# A helical minibinder at the surface of the Tsarbombavirus terminase small subunit

Target, the terminase small subunit from Tsarbombavirus: MAKNNDARILALKKLIEEKREKLGDWNEILKTETNCVFIWNNEKKNIRVLREDELPFFISLFHSLIVSAETQDLPLASVKMSGNSVQGMLNDCKARFTQLTKAEELRDLQRAEAKLDKLLSEDKKTELELDDLEGMLKGDKE

Starting binder, 63 residues: MKEKIEKYRKMFDDIIDEFVEAFKEYFRDKNEDEDEIEEAEDAIEELVEDAKEAFEKFIKRLS

Structure prediction before any mutation:
């Protein structure tokens, strides 16, 4: 009998729970709407079209504009860019960056959960299938 | 790297132009006297120079 496999499955369930806790309140982050727009090439573009590697630039730019406007006593709160405040643009860029950087981790975890559920529902367990799942969850790059 | 820097520079220019125009519209609508308008334009110029400095630091970190 495969008693060792039952213990391995329990350990994998615990590891999945630990990784899900590490991701925190992921569903709320995914539900955050990033609705601000900006002008590029005479078109209004939603912040959601910005790539993960572009967002740090925009975060840095909007932060510097806020700081400079405060230093120069410019009425930042009284102006809008395409209907958005500069603070709102910064907040949306930060939220979008978090969404993009967490999505891959969540997809990996969801795949691991699906593989574990399949092993449990088929009532068949092989050392190879469990080795693969352990590699997925413990093959960590932090 | 050259293509990426050109993309960032275009995005920077477009955003700065919109931001500067938003401030200019605000001050025109306030109907300020000429001394106050000149002060505002000077402050906007300093903001643009500050943003350019921050942008150049960002570009240097890419190289």
């Amino acid at each position: 009998m495969a008693k060792n496999n039952d213990a391995r499955i329990l350990a994998l369930k615990k590891l999945i729970e630990e990784k899900r806790e590490k991701l925190g309140d992921w569903n709320e982050i995914l539900k955050t709407e990033t609705n601000c727009v900006f002008i590029w090439n005479n078109e209004k573009k939603n912040i959601r079209v910005l790539r993960e590697d572009e967002l740090p630039f925009f975060i840095s730019l909007f932060h510097s504009l806020i700081v400079s406007a405060e230093t120069q006593d410019l009425p930042l709160a009284s102006v809008k860019m395409s209907g958005n405040s500069v603070q709102g643009m910064l907040n949306d860029c930060k939220a979008r960056f978090t969404q993009l950087t967490k999505a891959e981790e969540l997809r990996d975890l969801q795949r691991a959960e699906a593989k574990l559920d399949k092993l449990l529902s088929e009532d068949k367990k092989t050392e190879l299938e469990l080795d693969d799942l352990e590699g997925m969850l413990k093959g960590d790059k932090e | 790297m050259k293509e990426k820097i050109e993309k960032y520079r275009k995005m920077f220019d477009d955003i700065i132009d919109e931001f500067v125009e938003a401030f200019k519209e605000y001050f025109r609508d306030k109907n300020e006297d000429e001394d106050e308008i000149e002060e505002a334009e000077d402050a906007i110029e300093e903001l643009v120079e500050d943003a350019k400095e921050a942008f150049e630091k960002f570009i240097k970190r890419l190289s």

The site is largely helical. The target's Phe57, Phe58, Leu61 and Leu65 form a hydrophobic surface, flanked on one side by Trp40, Asp53 and Glu54 and on the other by the stretch from Leu74 to Ser82. The binder lays its first helix across the whole site, while its second meets the target at Phe57 and between Leu65 and Leu74.

All structures and effects on binding described here are computed, and none has been tested experimentally. Each variant is made from, and compared with, the best design so far, called the parent.

## The hydrophobic face of the two helices

According to the model, Met11→Phe with Leu47→Asp probably impairs recognition of the target severely. In the parent, Met11 lies against the target's Trp40 and Phe58, and Leu47 against its Leu65, Ser68, Ala69 and Leu74. The variant cannot be placed reliably. Burying a carboxylate among mostly nonpolar groups is a plausible cost, although the rigid ring at position 11 may also contribute. Neither edit is kept.

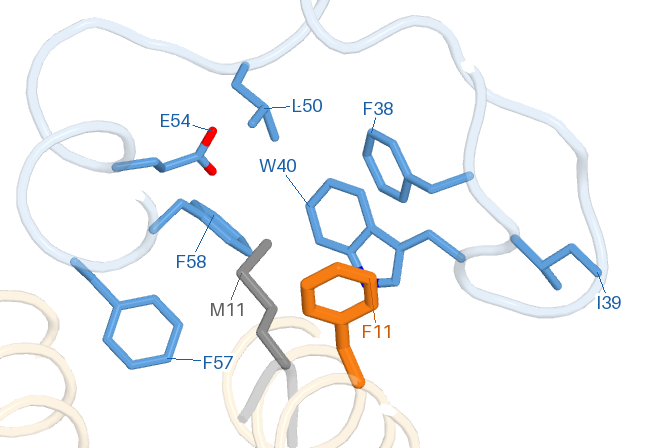
Met11→Phe near the target's Trp40, Phe57 and Phe58, with the old side chain in gray, the new one in orange and target residues in blue. Each close-up shows one of several predicted models, with close polar atoms joined by dashes; a bond that most other predictions lack is treated as absent in the text.

Following Phe27→Leu and Leu47→Phe, the target is expected to be bound less well than by the parent, which stands. Phe27 in the first helix covers the target's Leu74 and Pro75, and a smaller leucine may cover that loop poorly. Without a dependable model of the complex, the two edits cannot be told apart.

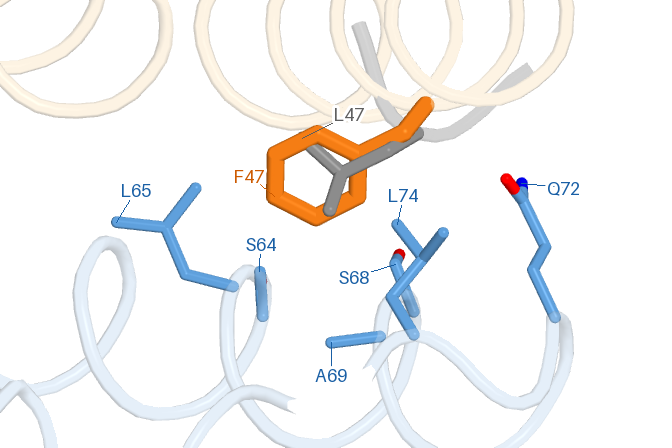
Leu47→Phe beside the target's Leu65, Ser68, Ala69 and Leu74.

The variant with Phe27→Ser, Asp50→Tyr and Phe55→Ser is predicted to associate less readily than the parent and is dropped. It gives up the rings that meet the target's Leu74, Pro75 and Phe57, along with the carboxylate that hydrogen-bonds to its Ser68. The new arrangement is uncertain, but serine seems unlikely to replace so much nonpolar surface.

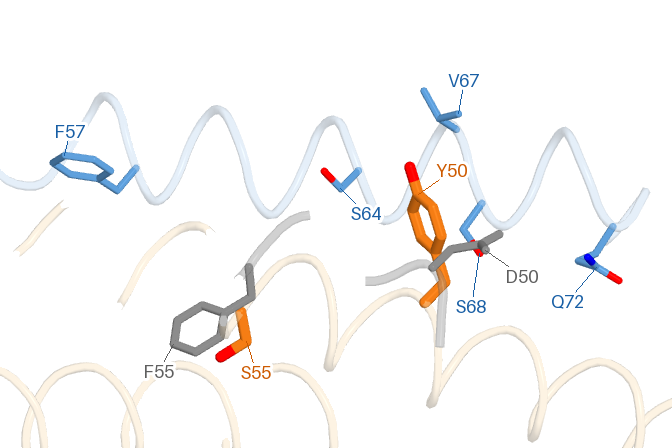
Asp50→Tyr and Phe55→Ser with the target's Phe57, Ser64, Ser68 and Gln72.

In the model, Met11→Leu, Phe23→Val and Tyr26→Phe together probably weaken recognition greatly, so the parent remains. Its Phe23 nestles among the target's Leu74, Pro75, Leu76 and Val79, and its Tyr26 touches the target's Pro75, Ser78 and Val79. No trustworthy placement emerges. Valine's short reach, the lost hydroxyl or a branched leucine beside the target's Trp40 could each be responsible.

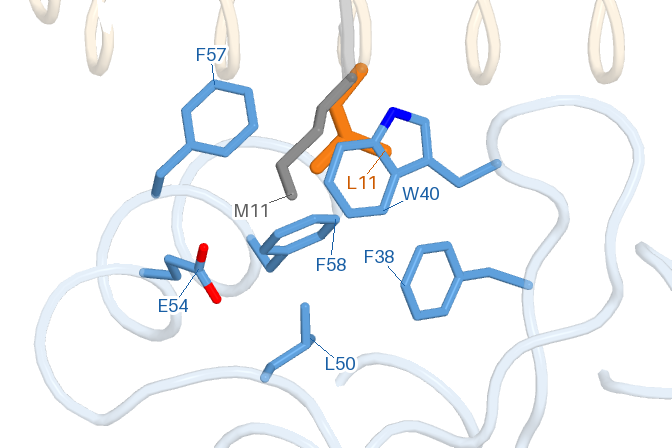
Met11→Leu, superimposed on the parent's pose, near the target's Trp40, Phe57 and Phe58.

After Tyr8→Phe and Leu47→Phe, predicted binding is better, and this variant becomes the parent. Position 8 loses its hydrogen bond to the backbone of the target's Asp53, but stays against Glu54 and now meets Phe57, a natural partner for a nonpolar ring. Phe47 keeps the neighbors that leucine had, and the binder's Asp50 gains a hydrogen bond to the target's Gln72. Phe47 is thus tolerated in this setting, which casts suspicion on Phe27→Leu in the earlier pair, although neither edit here can claim the gain alone.

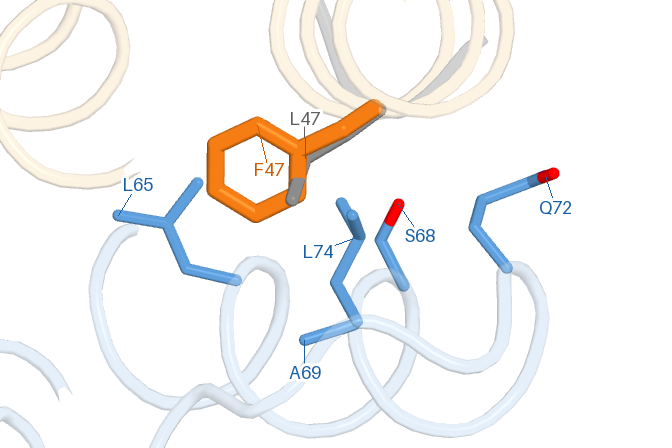
Leu47→Phe among the target's Leu65, Ser68, Ala69, Gln72 and Leu74.

## The first helix and the target's Leu74–Ser82 stretch

Carrying Ile15→Val, Phe23→Met and Tyr26→Phe, the binder is predicted to associate far less readily, and the edits are discarded. The parent's Ile15 reaches the target's Phe58, Leu61, Phe62 and Met81, while its Phe23 and Tyr26 lie on the target's Pro75 and Val79. Altering both patches may loosen the first helix, but there is no reliable structure to confirm this.

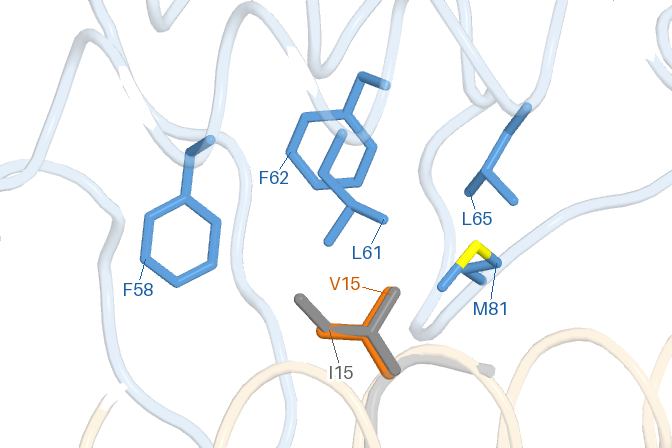
Ile15→Val facing the target's Phe58, Leu61, Phe62 and Met81.

The model indicates that Phe23→Leu with Asp50→Glu probably impairs recognition sharply, and the parent is retained. Of the target residues that surrounded Phe23, Leu23 holds only Val79. Glu50 preserves the hydrogen bonds to the target's Ser68 and Gln72 but no longer rests against Ser68. Reduced packing at either position may explain the loss, which is not offset by new contacts with the target's Phe38 and the backbone of its Asn41.

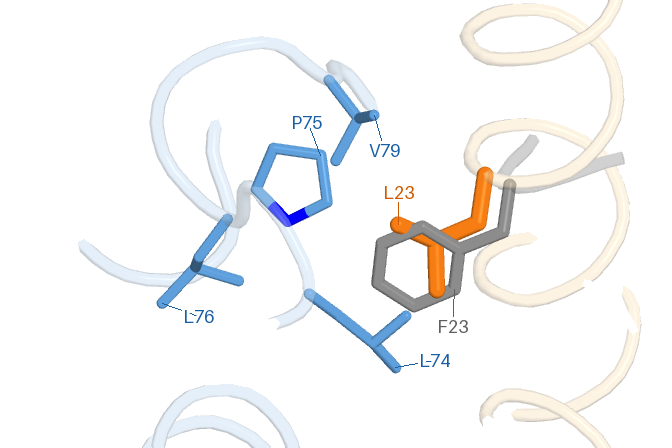
Phe23→Leu beside the target's Leu74, Pro75, Leu76 and Val79.

Following Phe19→Trp, Phe23→Leu and Phe47→Arg, the target is expected to be bound far worse, and nothing is carried forward. The parent's Phe19 sits among the target's Leu65, Leu76, Met81 and Val86. Tryptophan may be too bulky there, and arginine brings a charge to the patch around the target's Ala69 and Leu74. Both ideas are inferences, since the variant finds no convincing bound position.

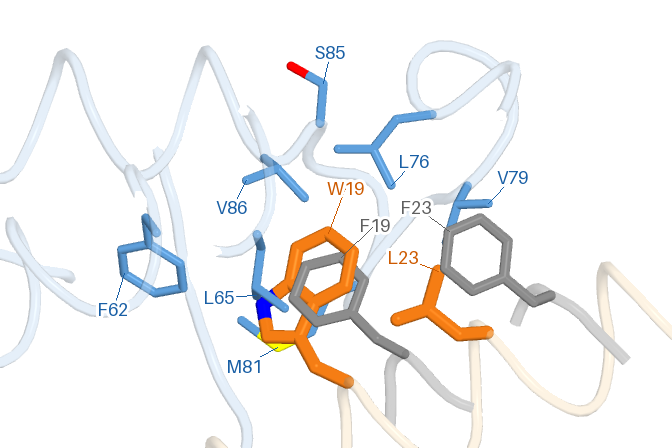
Phe19→Trp and Phe23→Leu with the target's Leu65, Leu76, Val79, Met81 and Val86.

The variant with Glu18→Tyr and Ala54→Ser is computed to associate more readily and becomes the parent. Glu18 hydrogen-bonds to the target's Ser82; Tyr18 bonds instead to the backbone of its Lys80 while remaining against Met81. A ring tipped with a hydroxyl plausibly suits this mix of methionine and exposed backbone. Position 54 only grazes the target's Ser64 before and after, though its contribution is not isolated. Elsewhere, the binder's Ile5 and Ile59 reach the target's Phe57, and its Ile15 leaves the target's Phe58. The target's Ser68 now hydrogen-bonds to the backbone of the binder's Ala51 in place of Asp50.

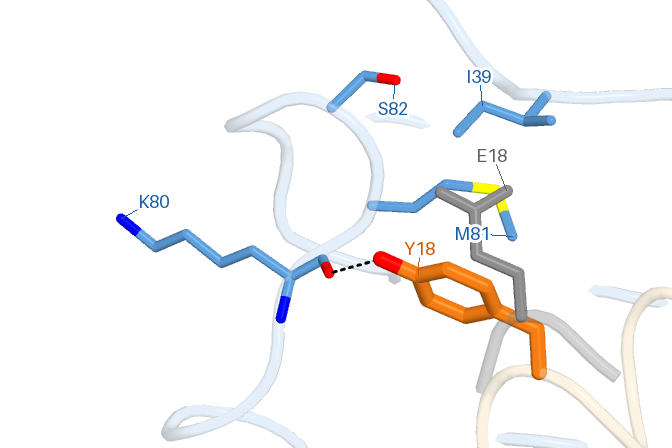
Glu18→Tyr next to the target's Lys80, Met81 and Ser82.

According to the model, Ile15→Leu, Phe23→Leu and Glu46→Gln probably leave recognition about intact, and the parent stays. Leu15 keeps the target's Leu61 and adds Met81, Leu23 loses the target's Leu74 but holds Pro75, Leu76 and Val79, and Gln46 meets the target's Gln72 as glutamate did. Small gains and losses may cancel.

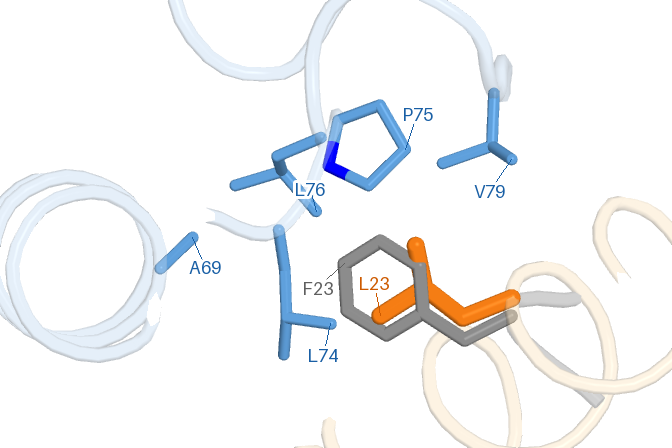
Phe23→Leu with the target's Ala69, Leu74, Pro75, Leu76 and Val79.

With Met1→Ser, Asp14→Glu and Phe23→Leu, the target is expected to be bound better, and all three edits pass into the new parent. Position 1 makes no persistent contact in either form. Asp14 scarcely reaches the target's Asn41, whereas the longer Glu14 hydrogen-bonds to its backbone. Leu23 again gives up only the target's Leu74, while the binder's Phe19 and Phe55 gain the target's Met89 and Leu61, respectively. Glutamate's reach is a plausible source of the benefit; Leu23 has accompanied worse, similar and better predictions, so its effect appears to depend on the other edits.

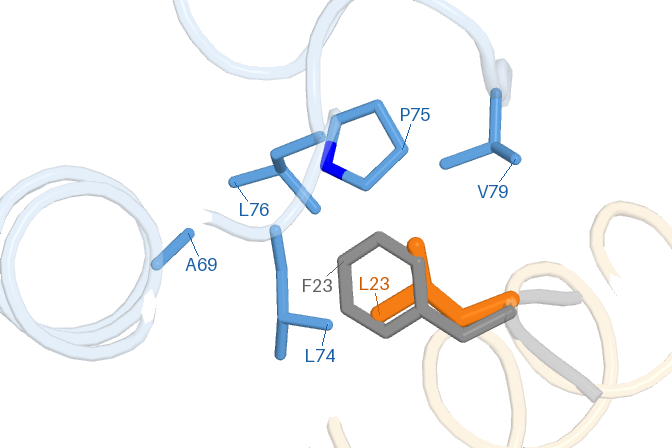
Phe23→Leu near the target's Leu74, Pro75, Leu76 and Val79.

## The central surface and its margins

The variant with Met11→Ala and Ala22→Gly is predicted to associate about as readily as the parent and is not adopted. Ala11 keeps the target's Trp40 and exchanges Phe58 for Phe57, while Gly22 nearly loses the target's Val79. The binder's Glu14 may compensate, settling against the target's Trp40 and Asn41 and bonding to the backbone of Asn42. Methionine therefore seems dispensable at position 11 in this background.

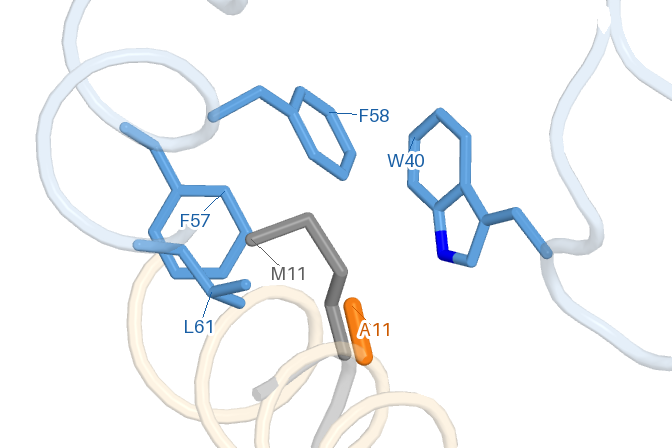
Met11→Ala beside the target's Trp40, Phe57 and Phe58.

In the model, Ile15→Leu, Ile16→Val and Phe19→Asp probably damage recognition severely, and the parent stands. Its two isoleucines contact the target's Leu61 and Leu65, and its Phe19 is enclosed by the target's Leu65, Leu76, Val79, Lys80, Met81, Val86 and Met89. The variant has no credible placement. Because Leu15 was tolerated earlier, a carboxylate in this hydrophobic pocket is the likeliest cause, though Val16 cannot be excluded.

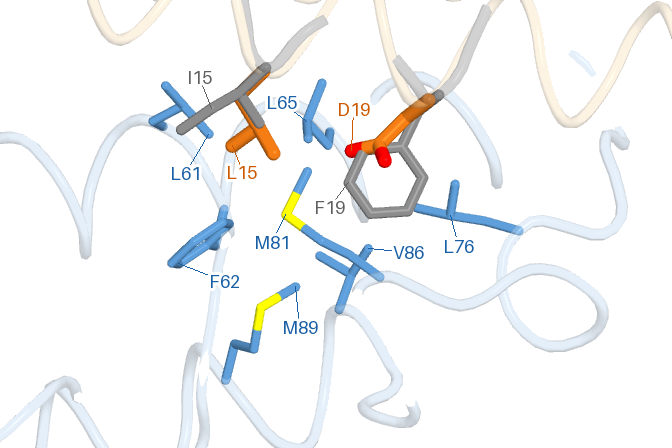
Phe19→Asp and Ile15→Leu, superimposed on the parent's pose, with the target's Leu61, Leu65, Leu76, Met81 and Val86.

Following Phe19→Lys and Phe55→Tyr, predicted binding is far worse, and both edits are rejected. Lysine brings the opposite charge to the same pocket, while tyrosine adds a hydroxyl where Phe55 meets the target's Ser60 and Leu61. The complex is again unresolved, consistent with a pocket that disfavors charge of either sign.

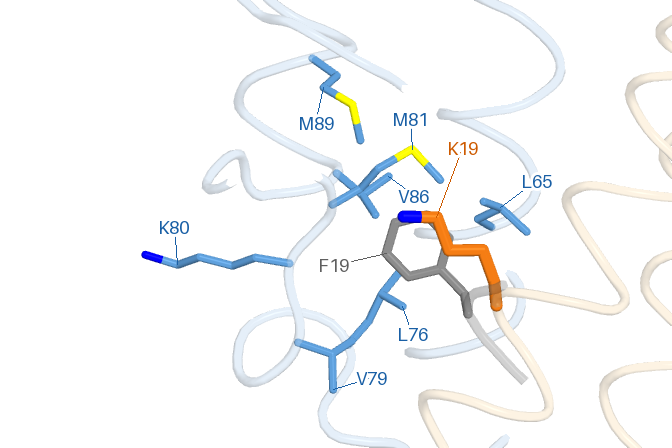
Phe19→Lys, superimposed on the parent's pose, among the target's Leu65, Leu76, Met81, Val86 and Met89.

Bearing Phe8→Leu and Ala43→Tyr, the binder is computed to associate less readily than the parent, which is kept. Phe8 spans the target's Glu54, Phe57 and Phe58, whereas Leu8 reaches only Phe57. Ala43 fits against the target's Leu74, but the larger tyrosine merely brushes Leu74 and Gln72. Both edits reduce packing, so either could account for the decline.

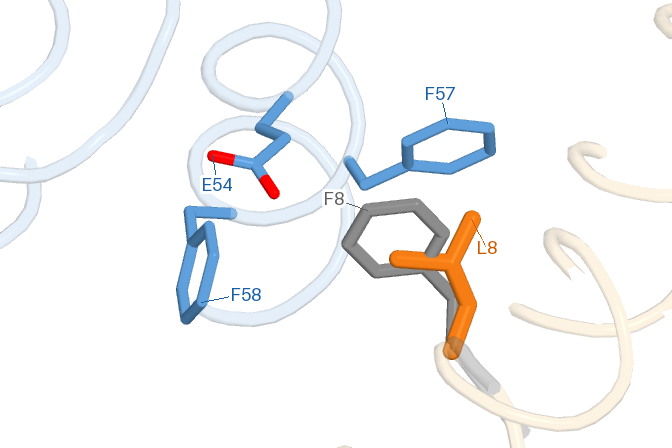
Phe8→Leu facing the target's Glu54, Phe57 and Phe58.

## The second helix around the target's Ser68

The model suggests that Ile15→Asn with Phe47→Leu probably leaves recognition much as it was, and the parent is unchanged. Asn15 leaves the target's Leu61 for Ile39 and Phe58, and a hydrogen bond to the Ile39 backbone may pay for its polarity. Leu47 retains the ring's target neighbors except Gln72. The binder's Lys10 also gains the target's Trp40 and Asn41, while some hydrophobic contacts lapse along the first helix.

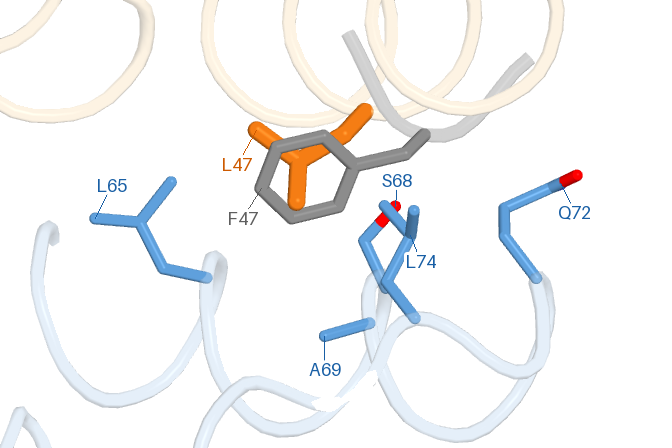
Phe47→Leu beside the target's Leu65, Ser68, Ala69, Gln72 and Leu74.

After Glu46→Gln and Ala51→Leu, the target is expected to be bound about as well as by the parent, so neither edit is kept. Gln46 stays against the target's Gln72. Ala51 touches the target's Ser64 and bonds through its backbone to Ser68; Leu51 lacks that bond but lies against Ser64, Leu65 and Ser68. The binder's Phe12, Ile15 and Phe55 gain contacts as its Phe8, Ile16 and Leu23 lose some, suggesting that packing is merely redistributed.

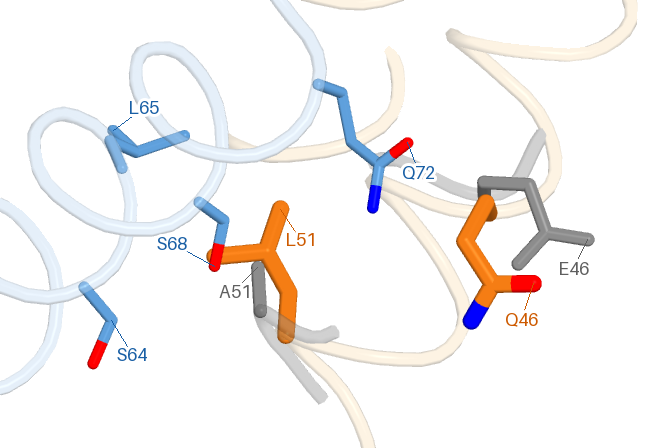
Ala51→Leu and Glu46→Gln with the target's Ser64, Leu65, Ser68 and Gln72.

## The interface as a whole

The best design carries Met1→Ser, Tyr8→Phe, Asp14→Glu, Glu18→Tyr, Phe23→Leu, Leu47→Phe and Ala54→Ser. Its interface is modeled with confidence, and it is predicted to bind far better than the starting design.

Final binder: SKEKIEKFRKMFDEIIDYFVEALKEYFRDKNEDEDEIEEAEDAIEEFVEDAKESFEKFIKRLS

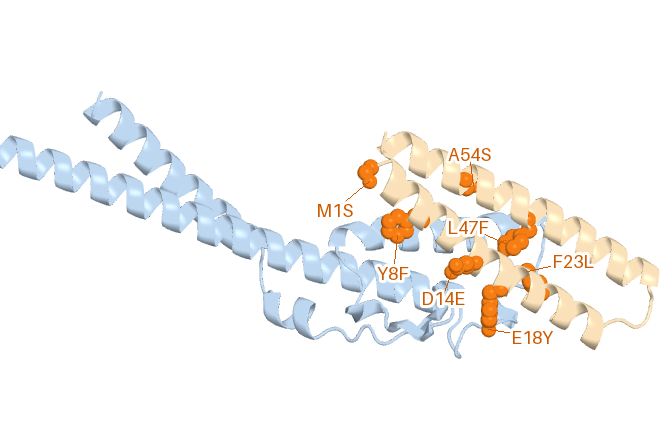
The final complex, with the target in pale blue, the binder in pale orange and the side chains that differ from the start as orange spheres.

The predictions favor a continuous hydrophobic face with polar contacts at its edges, although no edit was tested alone. On the binder, they favor phenylalanine at position 19 for the pocket around the target's Leu65, Leu76 and Met81, and at position 8 for the target's Phe57 and Phe58. Binder positions 23 and 47 accept leucine or phenylalanine, depending on context, and Tyr26, Phe27 and Phe55 appear best retained. At the edges, the binder's Glu14 and Tyr18 reach the target's backbone, Asp50 bonds to its Gln72, and Lys4 and Lys7 pair with its Asp53 and Glu54. Binder positions 11, 15, 46 and 51 allow some variation. The predictions argue against charge at positions 19 and 47 and, more tentatively, against tryptophan at 19, a bulky residue at 43, or smaller replacements for the rings at 8, 27 and 55.